# Nanobody design against a PadR family regulator

The target is a bacterial transcriptional regulator of the PadR family. Its binding site is mostly helical, with adjoining loops, and mixes charged and hydrophobic side chains.

Target sequence: MSLEFILLGLLRRPASGYDLKKFFDEGIGYFWAAELSQIYPTLKRLEKRGWVRSRAAASKRGSGRRVYVTTPAGRRALREWLRGEPQFGDERFAYLAQVYFMDELKDLRQTIRFFGRMRDHFATKLDALRMLDRRWAEADPRYPDDLPTSELHLQLTLRKGLLSLEAHVLWCDEAIRRMGARLPGAKPRRPQPKRAS

Starting nanobody: DVQLVESGGGLVQPGGSLRLSCAASESLIFVPYMAWYRQGPGEQRELVAVISIFDSTYYADSVKGRFTISRDNAKNMVYLLMSNLRPEDTAVYYCNRGLLDPWGQGTQVTVSS

Backbone model:
Amino acid sequence: MSLEFILLGLLRRPASGYDLKKFFDEGIGYFWAAELSQIYPTLKRLEKRGWVRSRAAASKRGSGRRVYVTTPAGRRALREWLRGEPQFGDERFAYLAQVYFMDELKDLRQTIRFFGRMRDHFATKLDALRMLDRRWAEADPRYPDDLPTSELHLQLTLRKGLLSLEAHVLWCDEAIRRMGARLPGAKPRRPQPKRAS
Amino acid sequence: DVQLVESGGGLVQPGGSLRLSCAASESLIFVPYMAWYRQGPGEQRELVAVISIFDSTYYADSVKGRFTISRDNAKNMVYLLMSNLRPEDTAVYYCNRGLLDPWGQGTQVTVSS
Repeated sequence: MSLEFILLGLLRRPASGYDLKKFFDEGIGYFWAAELSQIYPTLKRLEKRGWVRSRAAASKRGSGRRVYVTTPAGRRALREWLRGEPQFGDERFAYLAQVYFMDELKDLRQTIRFFGRMRDHFATKLDALRMLDRRWAEADPRYPDDLPTSELHLQLTLRKGLLSLEAHVLWCDEAIRRMGARLPGAKPRRPQPKRAS
Repeated sequence: DVQLVESGGGLVQPGGSLRLSCAASESLIFVPYMAWYRQGPGEQRELVAVISIFDSTYYADSVKGRFTISRDNAKNMVYLLMSNLRPEDTAVYYCNRGLLDPWGQGTQVTVSS
């Protein structure tokens, strides 16, 4: 499972389940979504396999939290996974299924509003990644072409995210335009210039 | 938003050392990078050091070999260890996640004989 190996990578430094949740909610973790309800059972499985270990961390608030770290065995497992073929997975995009069957509503205006909501979602994510990209470029004179190898790999995923989200926003804008042109009272699409009467 | 508070500045003789601290209001473990900047009298703010999420570091040429940036994720702290200080290192020092974030009060470092 991809989540297991993502956690092994992140836990090369000690972190709590809450720290991991923040990674998935914020910043560069956008490419993989995970909730605490997925994270903690996965950590338990990794600990049972001996791939992570944990300890209670001292807390002034009285309630300790568990801090996890990847073991040498877990790092070996991570390296084997990285040597494997690219994993495309069985990722399912529920929003594409919704679009695919949207004619069941028999109301193109509902489809347009749905695309508007998707566009807003993708645009918000894109703005966050663009801010990260800009801040990094302003702060680090090595960005992006002279980054050390470890940061290069991270930047490659940021670059892919930027390109992908830009394409998603463009897709939504194009779809909304095309559907809008089909509504009653819409202005006719611009014909090719050579159309004679 | 993360609040960042600088401390550890002071008056020091040339050749001396100081350790600056940057306390964050929330976890820094997965923040993509943190940086120290400084601003001398009548000067523009300049980058001093950067530490990435993978602990790789970058230093301005003027401080290479003398300054060390580090962090302690358990304490939500970023540090700047300054050694072999010179009068030209006199400045207000700031930590930040980038130039677009609000700047804190900073911490004054004064190097004088």

Nothing here has been tested in an assay: all structures and effects on binding are computed. Residues are numbered sequentially along each chain, without an antibody numbering scheme. Each variant is made from the current lead, initially the starting nanobody, and compared with it. Changes always refer to the binder.

## CDR2 and CDR3

True or false: p.Thr57Tyr/p.Asp101Tyr weakens binding to the target.

Prediction: True, it weakens. In the current lead, the backbone of CDR2 Thr57 hydrogen-bonds to target Arg142, and CDR3 Asp101 grazes target Arg135. The double tyrosine variant cannot be placed reliably, so the cause is unclear.

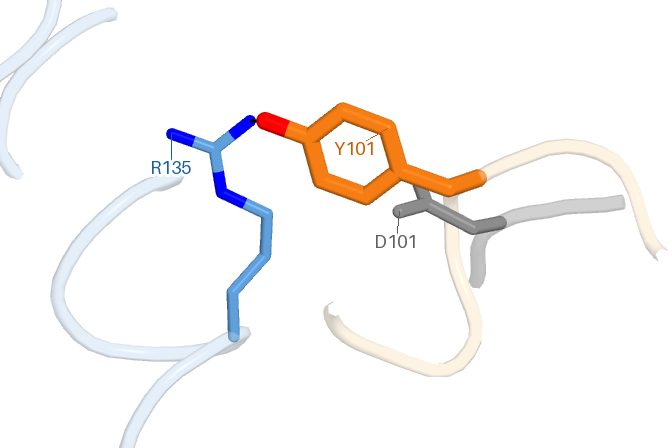
The p.Asp101Tyr change beside target Arg135, with the old side chain gray, the new one orange and target residues blue. Throughout, dashed lines are the polar contacts of just the one model drawn; the discussion ignores those that don't recur across predictions.

How does p.Asp55Ile/p.Leu100Arg affect the bound state?

Prediction: It is destabilised. CDR2 Asp55 forms a salt bridge with target Arg13, which isoleucine cannot do. In CDR3, arginine replaces a leucine lying just within reach of target Arg135. Lost charge pairing and added repulsion are both plausible, but no dependable pose emerges to check them.

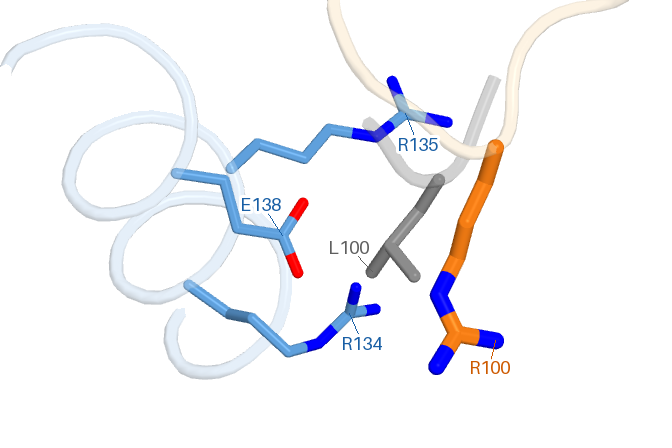
The p.Leu100Arg change with target Arg134, Arg135 and Glu138.

## CDR1 and the loops around it

With p.Phe30Leu/p.Tyr58Asp, would the complex be more or less stable?

Prediction: Much less stable. CDR1 Phe30 nestles among target Leu10, Ala15, Asp19, Leu20 and Phe23, while CDR2 Tyr58 rests against target Pro141 and Arg142. Removing both rings probably sacrifices packing, although the variant's pose is too uncertain to tell.

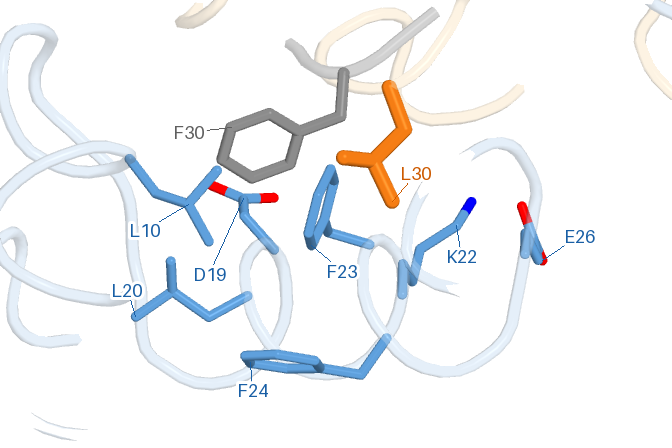
The p.Phe30Leu change, laid onto the earlier design's pose, near target Leu10, Asp19, Leu20 and Phe23.

Is p.Pro32Met/p.Leu99Thr enhancing, neutral or detrimental for affinity?

Prediction: Enhancing. CDR1 Pro32 only brushes target Leu132, whereas the longer methionine reaches the hydrophobic Trp136 and Leu154. In CDR3, threonine turns a marginal contact with target Glu138 into a hydrogen bond. Binder Ser56 also gains a hydrogen bond to target Arg142. Either change, or both, may be responsible. This variant becomes the current lead.

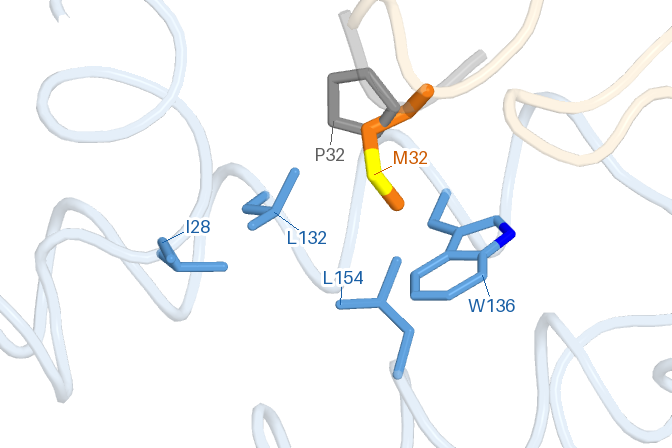
The p.Pro32Met change with target Ile28, Leu132, Trp136 and Leu154.

Could you tell me whether p.Ile29Val loses or gains affinity?

Prediction: It gains affinity. In CDR1, Ile29 contacts target Arg13 and Asp19; valine keeps Asp19 and trades Arg13 for Ala15. The shorter hydrophobic side chain may simply fit more comfortably. This variant is the new current lead.

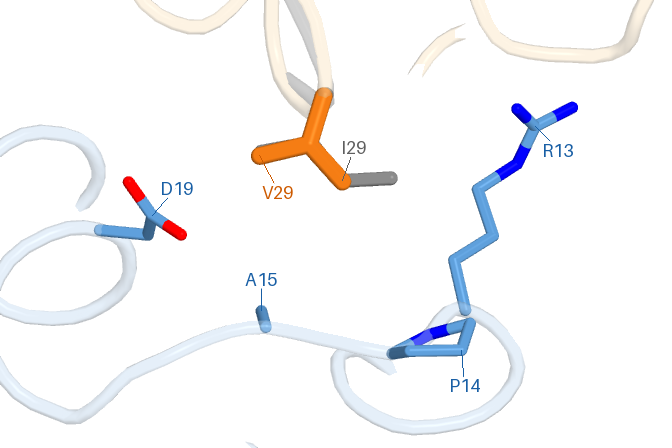
The p.Ile29Val change with target Arg13, Pro14, Ala15 and Asp19.

Does p.Phe30Tyr/p.Tyr33Phe give better affinity than the current lead?

Prediction: No, poorer affinity. Tyr30 retains the phenylalanine's contacts and adds a hydrogen bond to the backbone of target Leu10. Also in CDR1, Tyr33 hydrogen-bonds to target Trp136 and Asp140; phenylalanine loses those bonds and lies against Arg135, Trp136 and Ala139. A bulky ring without its polar anchor may be unfavorable here, but the pair does not isolate that effect.

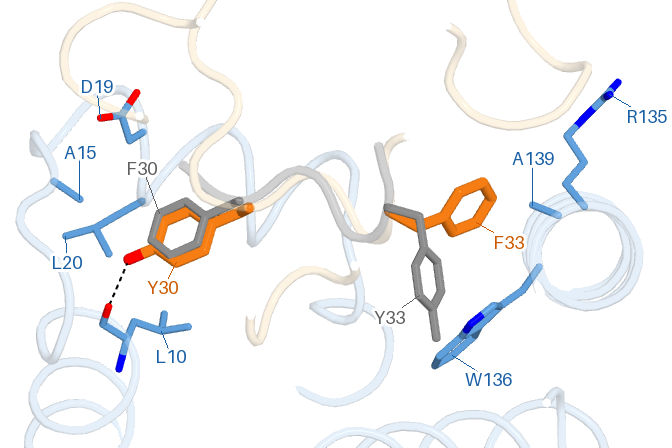
The p.Phe30Tyr/p.Tyr33Phe changes with target Leu10, Asp19, Arg135, Trp136 and neighbors.

True or false: p.Tyr33Ala/p.Leu100Glu makes the nanobody a weaker binder.

Prediction: False; binding barely shifts. Alanine gives up Tyr33's hydrogen bonds and most of its packing, but binder Met32 gains target Leu132, and binder Val50 gains Ala139 and Asp140. Leu100 had rested on target Arg135. Glutamate instead forms a salt bridge with Arg134 and a backbone hydrogen bond to Glu138, while placing its charge near that same acidic residue. Gains and losses may cancel, and the current lead stays.

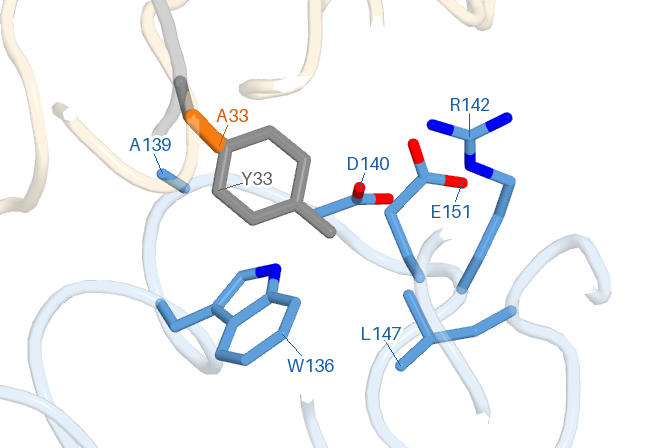
The p.Tyr33Ala change with target Trp136, Ala139, Asp140 and neighbors.

How would you characterise the impact of p.Phe30Tyr/p.Tyr33Ala on the bound state?

Prediction: It is stabilised. This time Tyr30 leaves the Leu10 pocket and lies along target Lys22, Phe23 and Glu26. Ala33 again makes little contact, while binder Met32, Val50 and Ile53 pick up target Leu132, Asp140 and Phe23, respectively. Since Tyr30 fares worse alongside Phe33, the small residue at 33 may give the loops room to settle. Both changes enter the current lead.

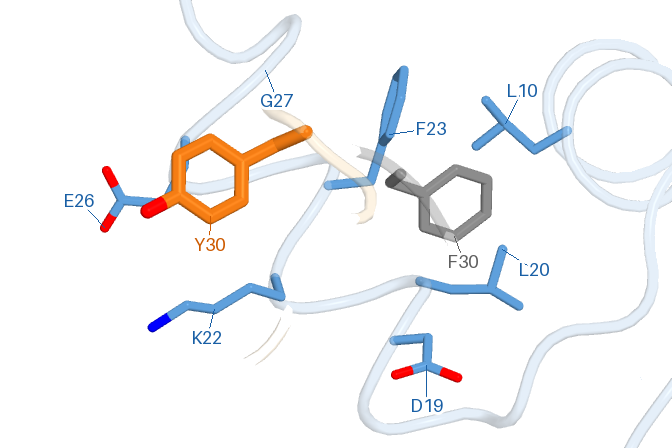
The p.Phe30Tyr change with target Leu10, Lys22, Phe23, Glu26 and neighbors.

## The CDR1 and CDR2 surface

If p.Ser52Met/p.Tyr58Trp went into the binder, would the complex be more or less stable?

Prediction: Far less stable. In CDR2, methionine keeps contact with target Glu151 and reaches Trp136 and Asp140, but loses Ser52's hydrogen bond to Glu151. Trp58 covers target Pro141 and Arg142 as tyrosine does. Elsewhere, binder Met32 loses target Leu154, binder Val50 loses Asp140, and binder Ile53 loses its backbone hydrogen bond to Arg13. The added bulk may push these neighbors out of place.

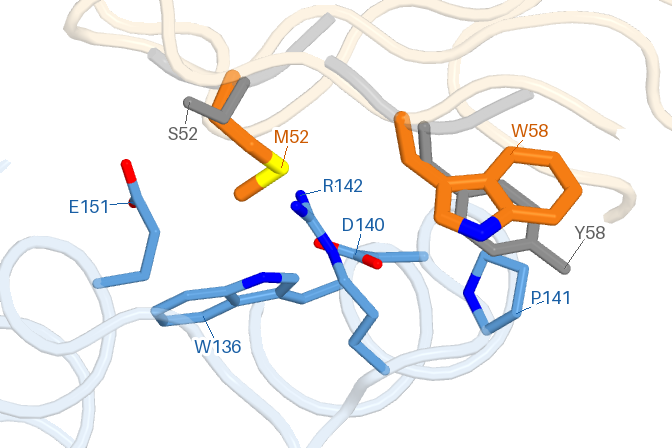
The p.Ser52Met/p.Tyr58Trp changes with target Trp136, Asp140, Pro141, Arg142 and Glu151.

Classify p.Val29Phe/p.Met32Tyr for affinity: enhancing, neutral or detrimental?

Prediction: Strongly detrimental. Val29 now touches only target Asp19, and phenylalanine adds Leu10, Ala15 and Phe23. Tyr32 retains methionine's partners, target Leu132, Trp136 and Leu154, and binder Glu26 gains a salt bridge with target Arg61. These contacts do not explain the decline; two extra rings might strain CDR1.

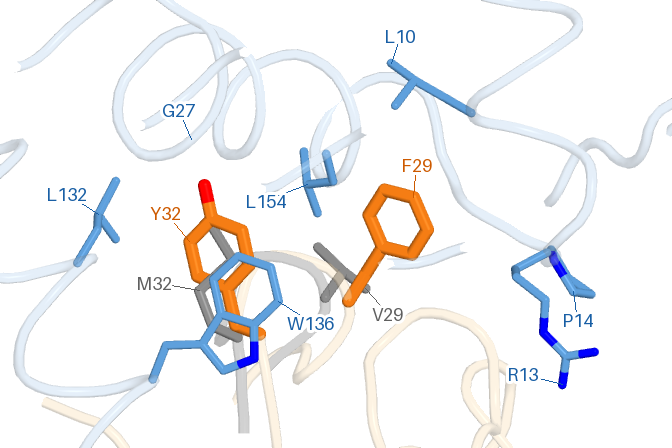
The p.Val29Phe/p.Met32Tyr changes with target Leu10, Leu132, Trp136, Leu154 and neighbors.

Does p.Tyr30His/p.Phe54Tyr lose or gain affinity relative to the current lead?

Prediction: Neither, to any clear degree. Histidine preserves the packing against target Lys22, Phe23 and Glu26, and hydrogen-bonds to that glutamate. In CDR2, Tyr54 keeps phenylalanine's contacts with target Ser150, Glu151 and Leu154, adding a backbone hydrogen bond to Arg13. Exchanging rings appears tolerable, but the extra bonds bring no net advantage, and the current lead is retained.

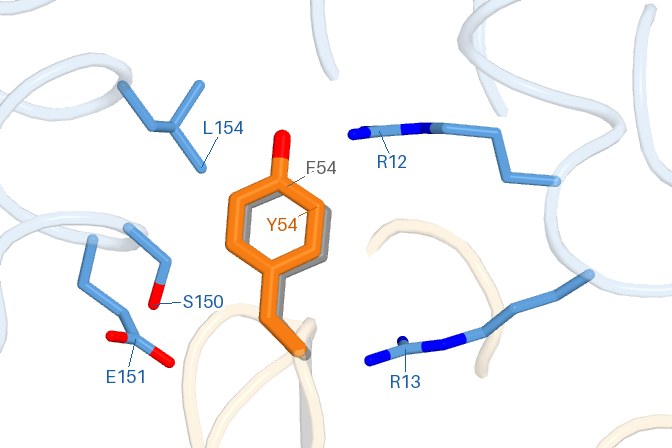
The p.Phe54Tyr change with target Arg12, Arg13, Ser150, Glu151 and Leu154.

## Along CDR1

Does p.Tyr30Lys improve affinity for the target?

Prediction: No, affinity is much poorer. Of tyrosine's partners, lysine keeps only target Glu26, losing Lys22 and Phe23. The pose shifts, binder Glu26 loses its salt bridge with target Lys22, and binder Val29 leaves target Asp19. The flat ring probably helps hold CDR1 in position.

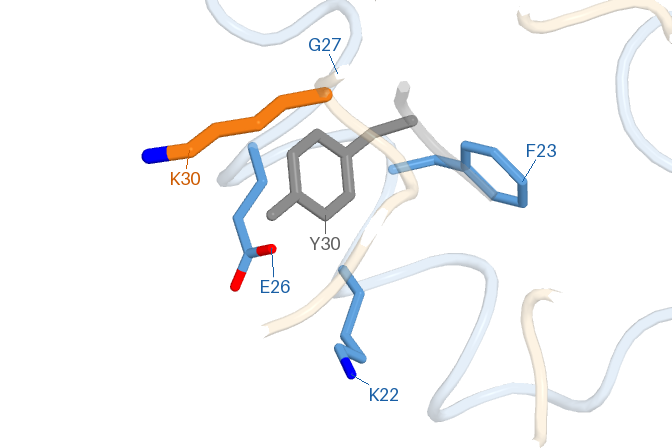
The p.Tyr30Lys change with target Lys22, Phe23, Glu26 and Gly27.

True or false: p.Ala35Lys weakens binding.

Prediction: True, and by a wide margin. Ala35, at the end of CDR1, scarcely reaches target Ala139. Lysine packs against it and hydrogen-bonds to the backbone of target Glu138, and binder Ala33 also gains contact with Ala139. The new contacts do not account for the loss; confining a long, charged side chain here may be costly.

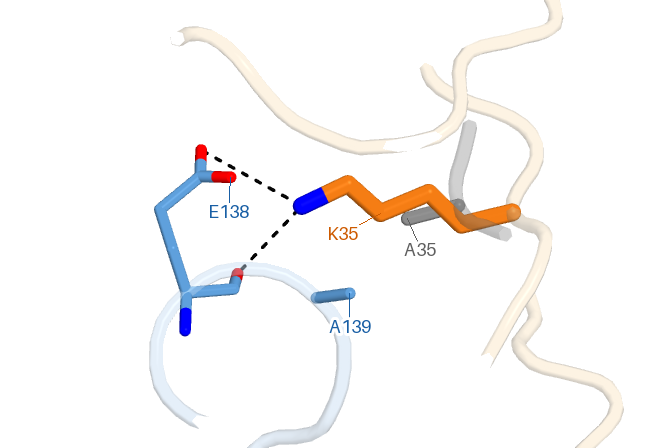
The p.Ala35Lys change with target Glu138 and Ala139.

What does p.Tyr30Arg do to the bound state?

Prediction: It is greatly destabilised. Arginine forms a salt bridge with target Glu26 but abandons tyrosine's packing against Lys22 and Phe23. As with lysine, the bridge from binder Glu26 to target Lys22 disappears. A new charge pair seems a poor substitute for the ring, perhaps also because the positive charge sits near target Lys22.

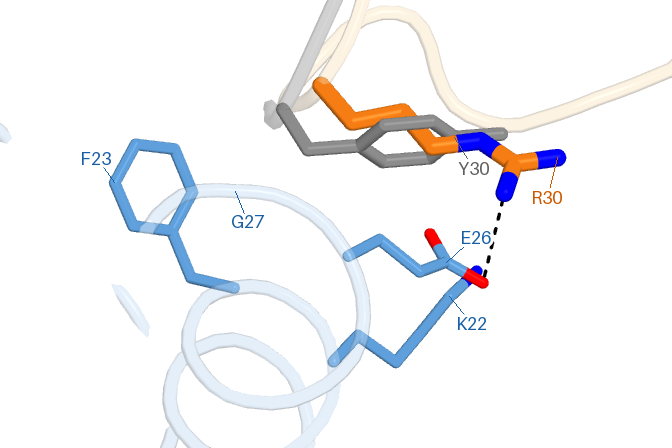
The p.Tyr30Arg change with target Lys22, Phe23, Glu26 and Gly27.

## Near target Arg13, Asp19 and Phe23

Would p.Ile53Val make the complex more or less stable?

Prediction: About equally stable. CDR2 Ile53 touches target Phe23 and Leu154, and its backbone hydrogen-bonds to Arg13. Valine keeps only Phe23, suggesting that the other contacts contribute little at this position. The current lead keeps isoleucine.

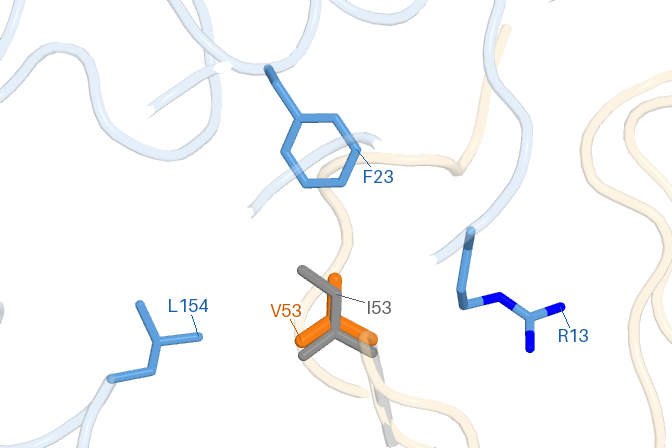
The p.Ile53Val change with target Arg13, Phe23 and Leu154.

For affinity, is p.Val29Asp enhancing, neutral or detrimental?

Prediction: Detrimental. Valine rests against target Asp19, whereas aspartate loses that contact and merely skims Phe23, plausibly because the two carboxylates repel. Binder Glu26 and Tyr30 both lose target Lys22, and binder Ile53 loses Phe23, so the disturbance spreads beyond one residue.

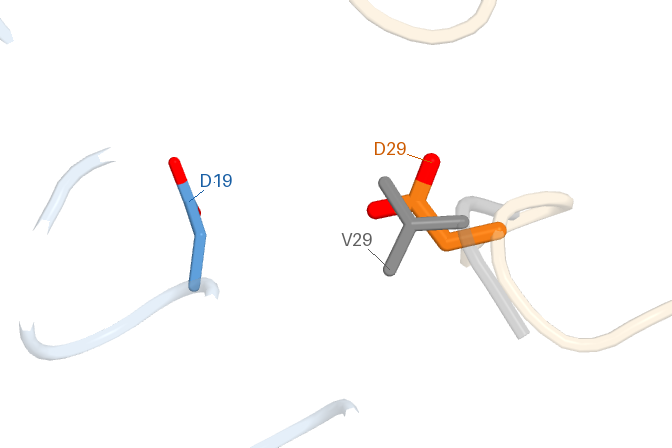
The p.Val29Asp change with target Asp19.

## What the target wants from a binder

The best design carries p.Ile29Val/p.Phe30Tyr/p.Pro32Met/p.Tyr33Ala/p.Leu99Thr. It is predicted to bind far better than the starting nanobody, with a confidently modelled interface.

Final sequence: DVQLVESGGGLVQPGGSLRLSCAASESLVYVMAMAWYRQGPGEQRELVAVISIFDSTYYADSVKGRFTISRDNAKNMVYLLMSNLRPEDTAVYYCNRGTLDPWGQGTQVTVSS

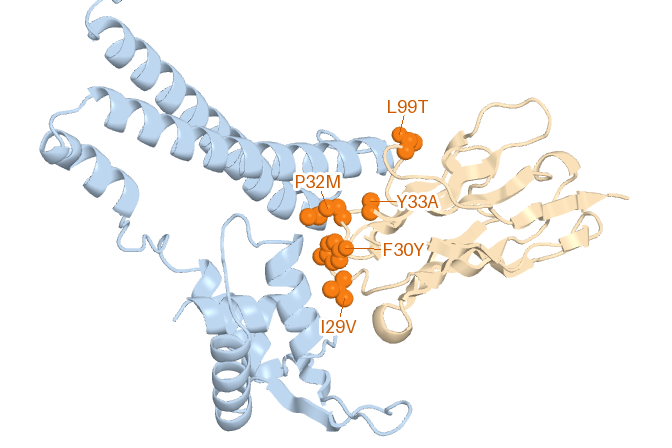
The final complex, with the target pale blue, the binder pale orange and side chains that differ from the start as orange spheres.

In CDR1, the predictions favor a small hydrophobic residue at 29 beside target Asp19, and a ring at 30 against target Phe23, with tyrosine paired with alanine at 33. Met32 suits the hydrophobic patch of target Leu132, Trp136 and Leu154, though it is only tried together with Thr99, which hydrogen-bonds to target Glu138. Binder Glu26 supplies a salt bridge to target Lys22.

In CDR2, they favor keeping the small, polar Ser52 and Ser56 at target Glu151, the acidic Asp55 at target Arg13, and rings at 54 and 58 against target Leu154 and Pro141, respectively. This advice rests on modelled contacts and paired changes. Position 53 accepts isoleucine or valine. In CDR3, Asp101 pairs with target Arg135.

The predictions argue against lysine or arginine at 30, lysine at 35, aspartate at 29, and the bulky pairs tried at 29 and 32 or 52 and 58. They favor side chains that preserve their neighbors' packing, since an added hydrogen bond or salt bridge often brings no predicted gain.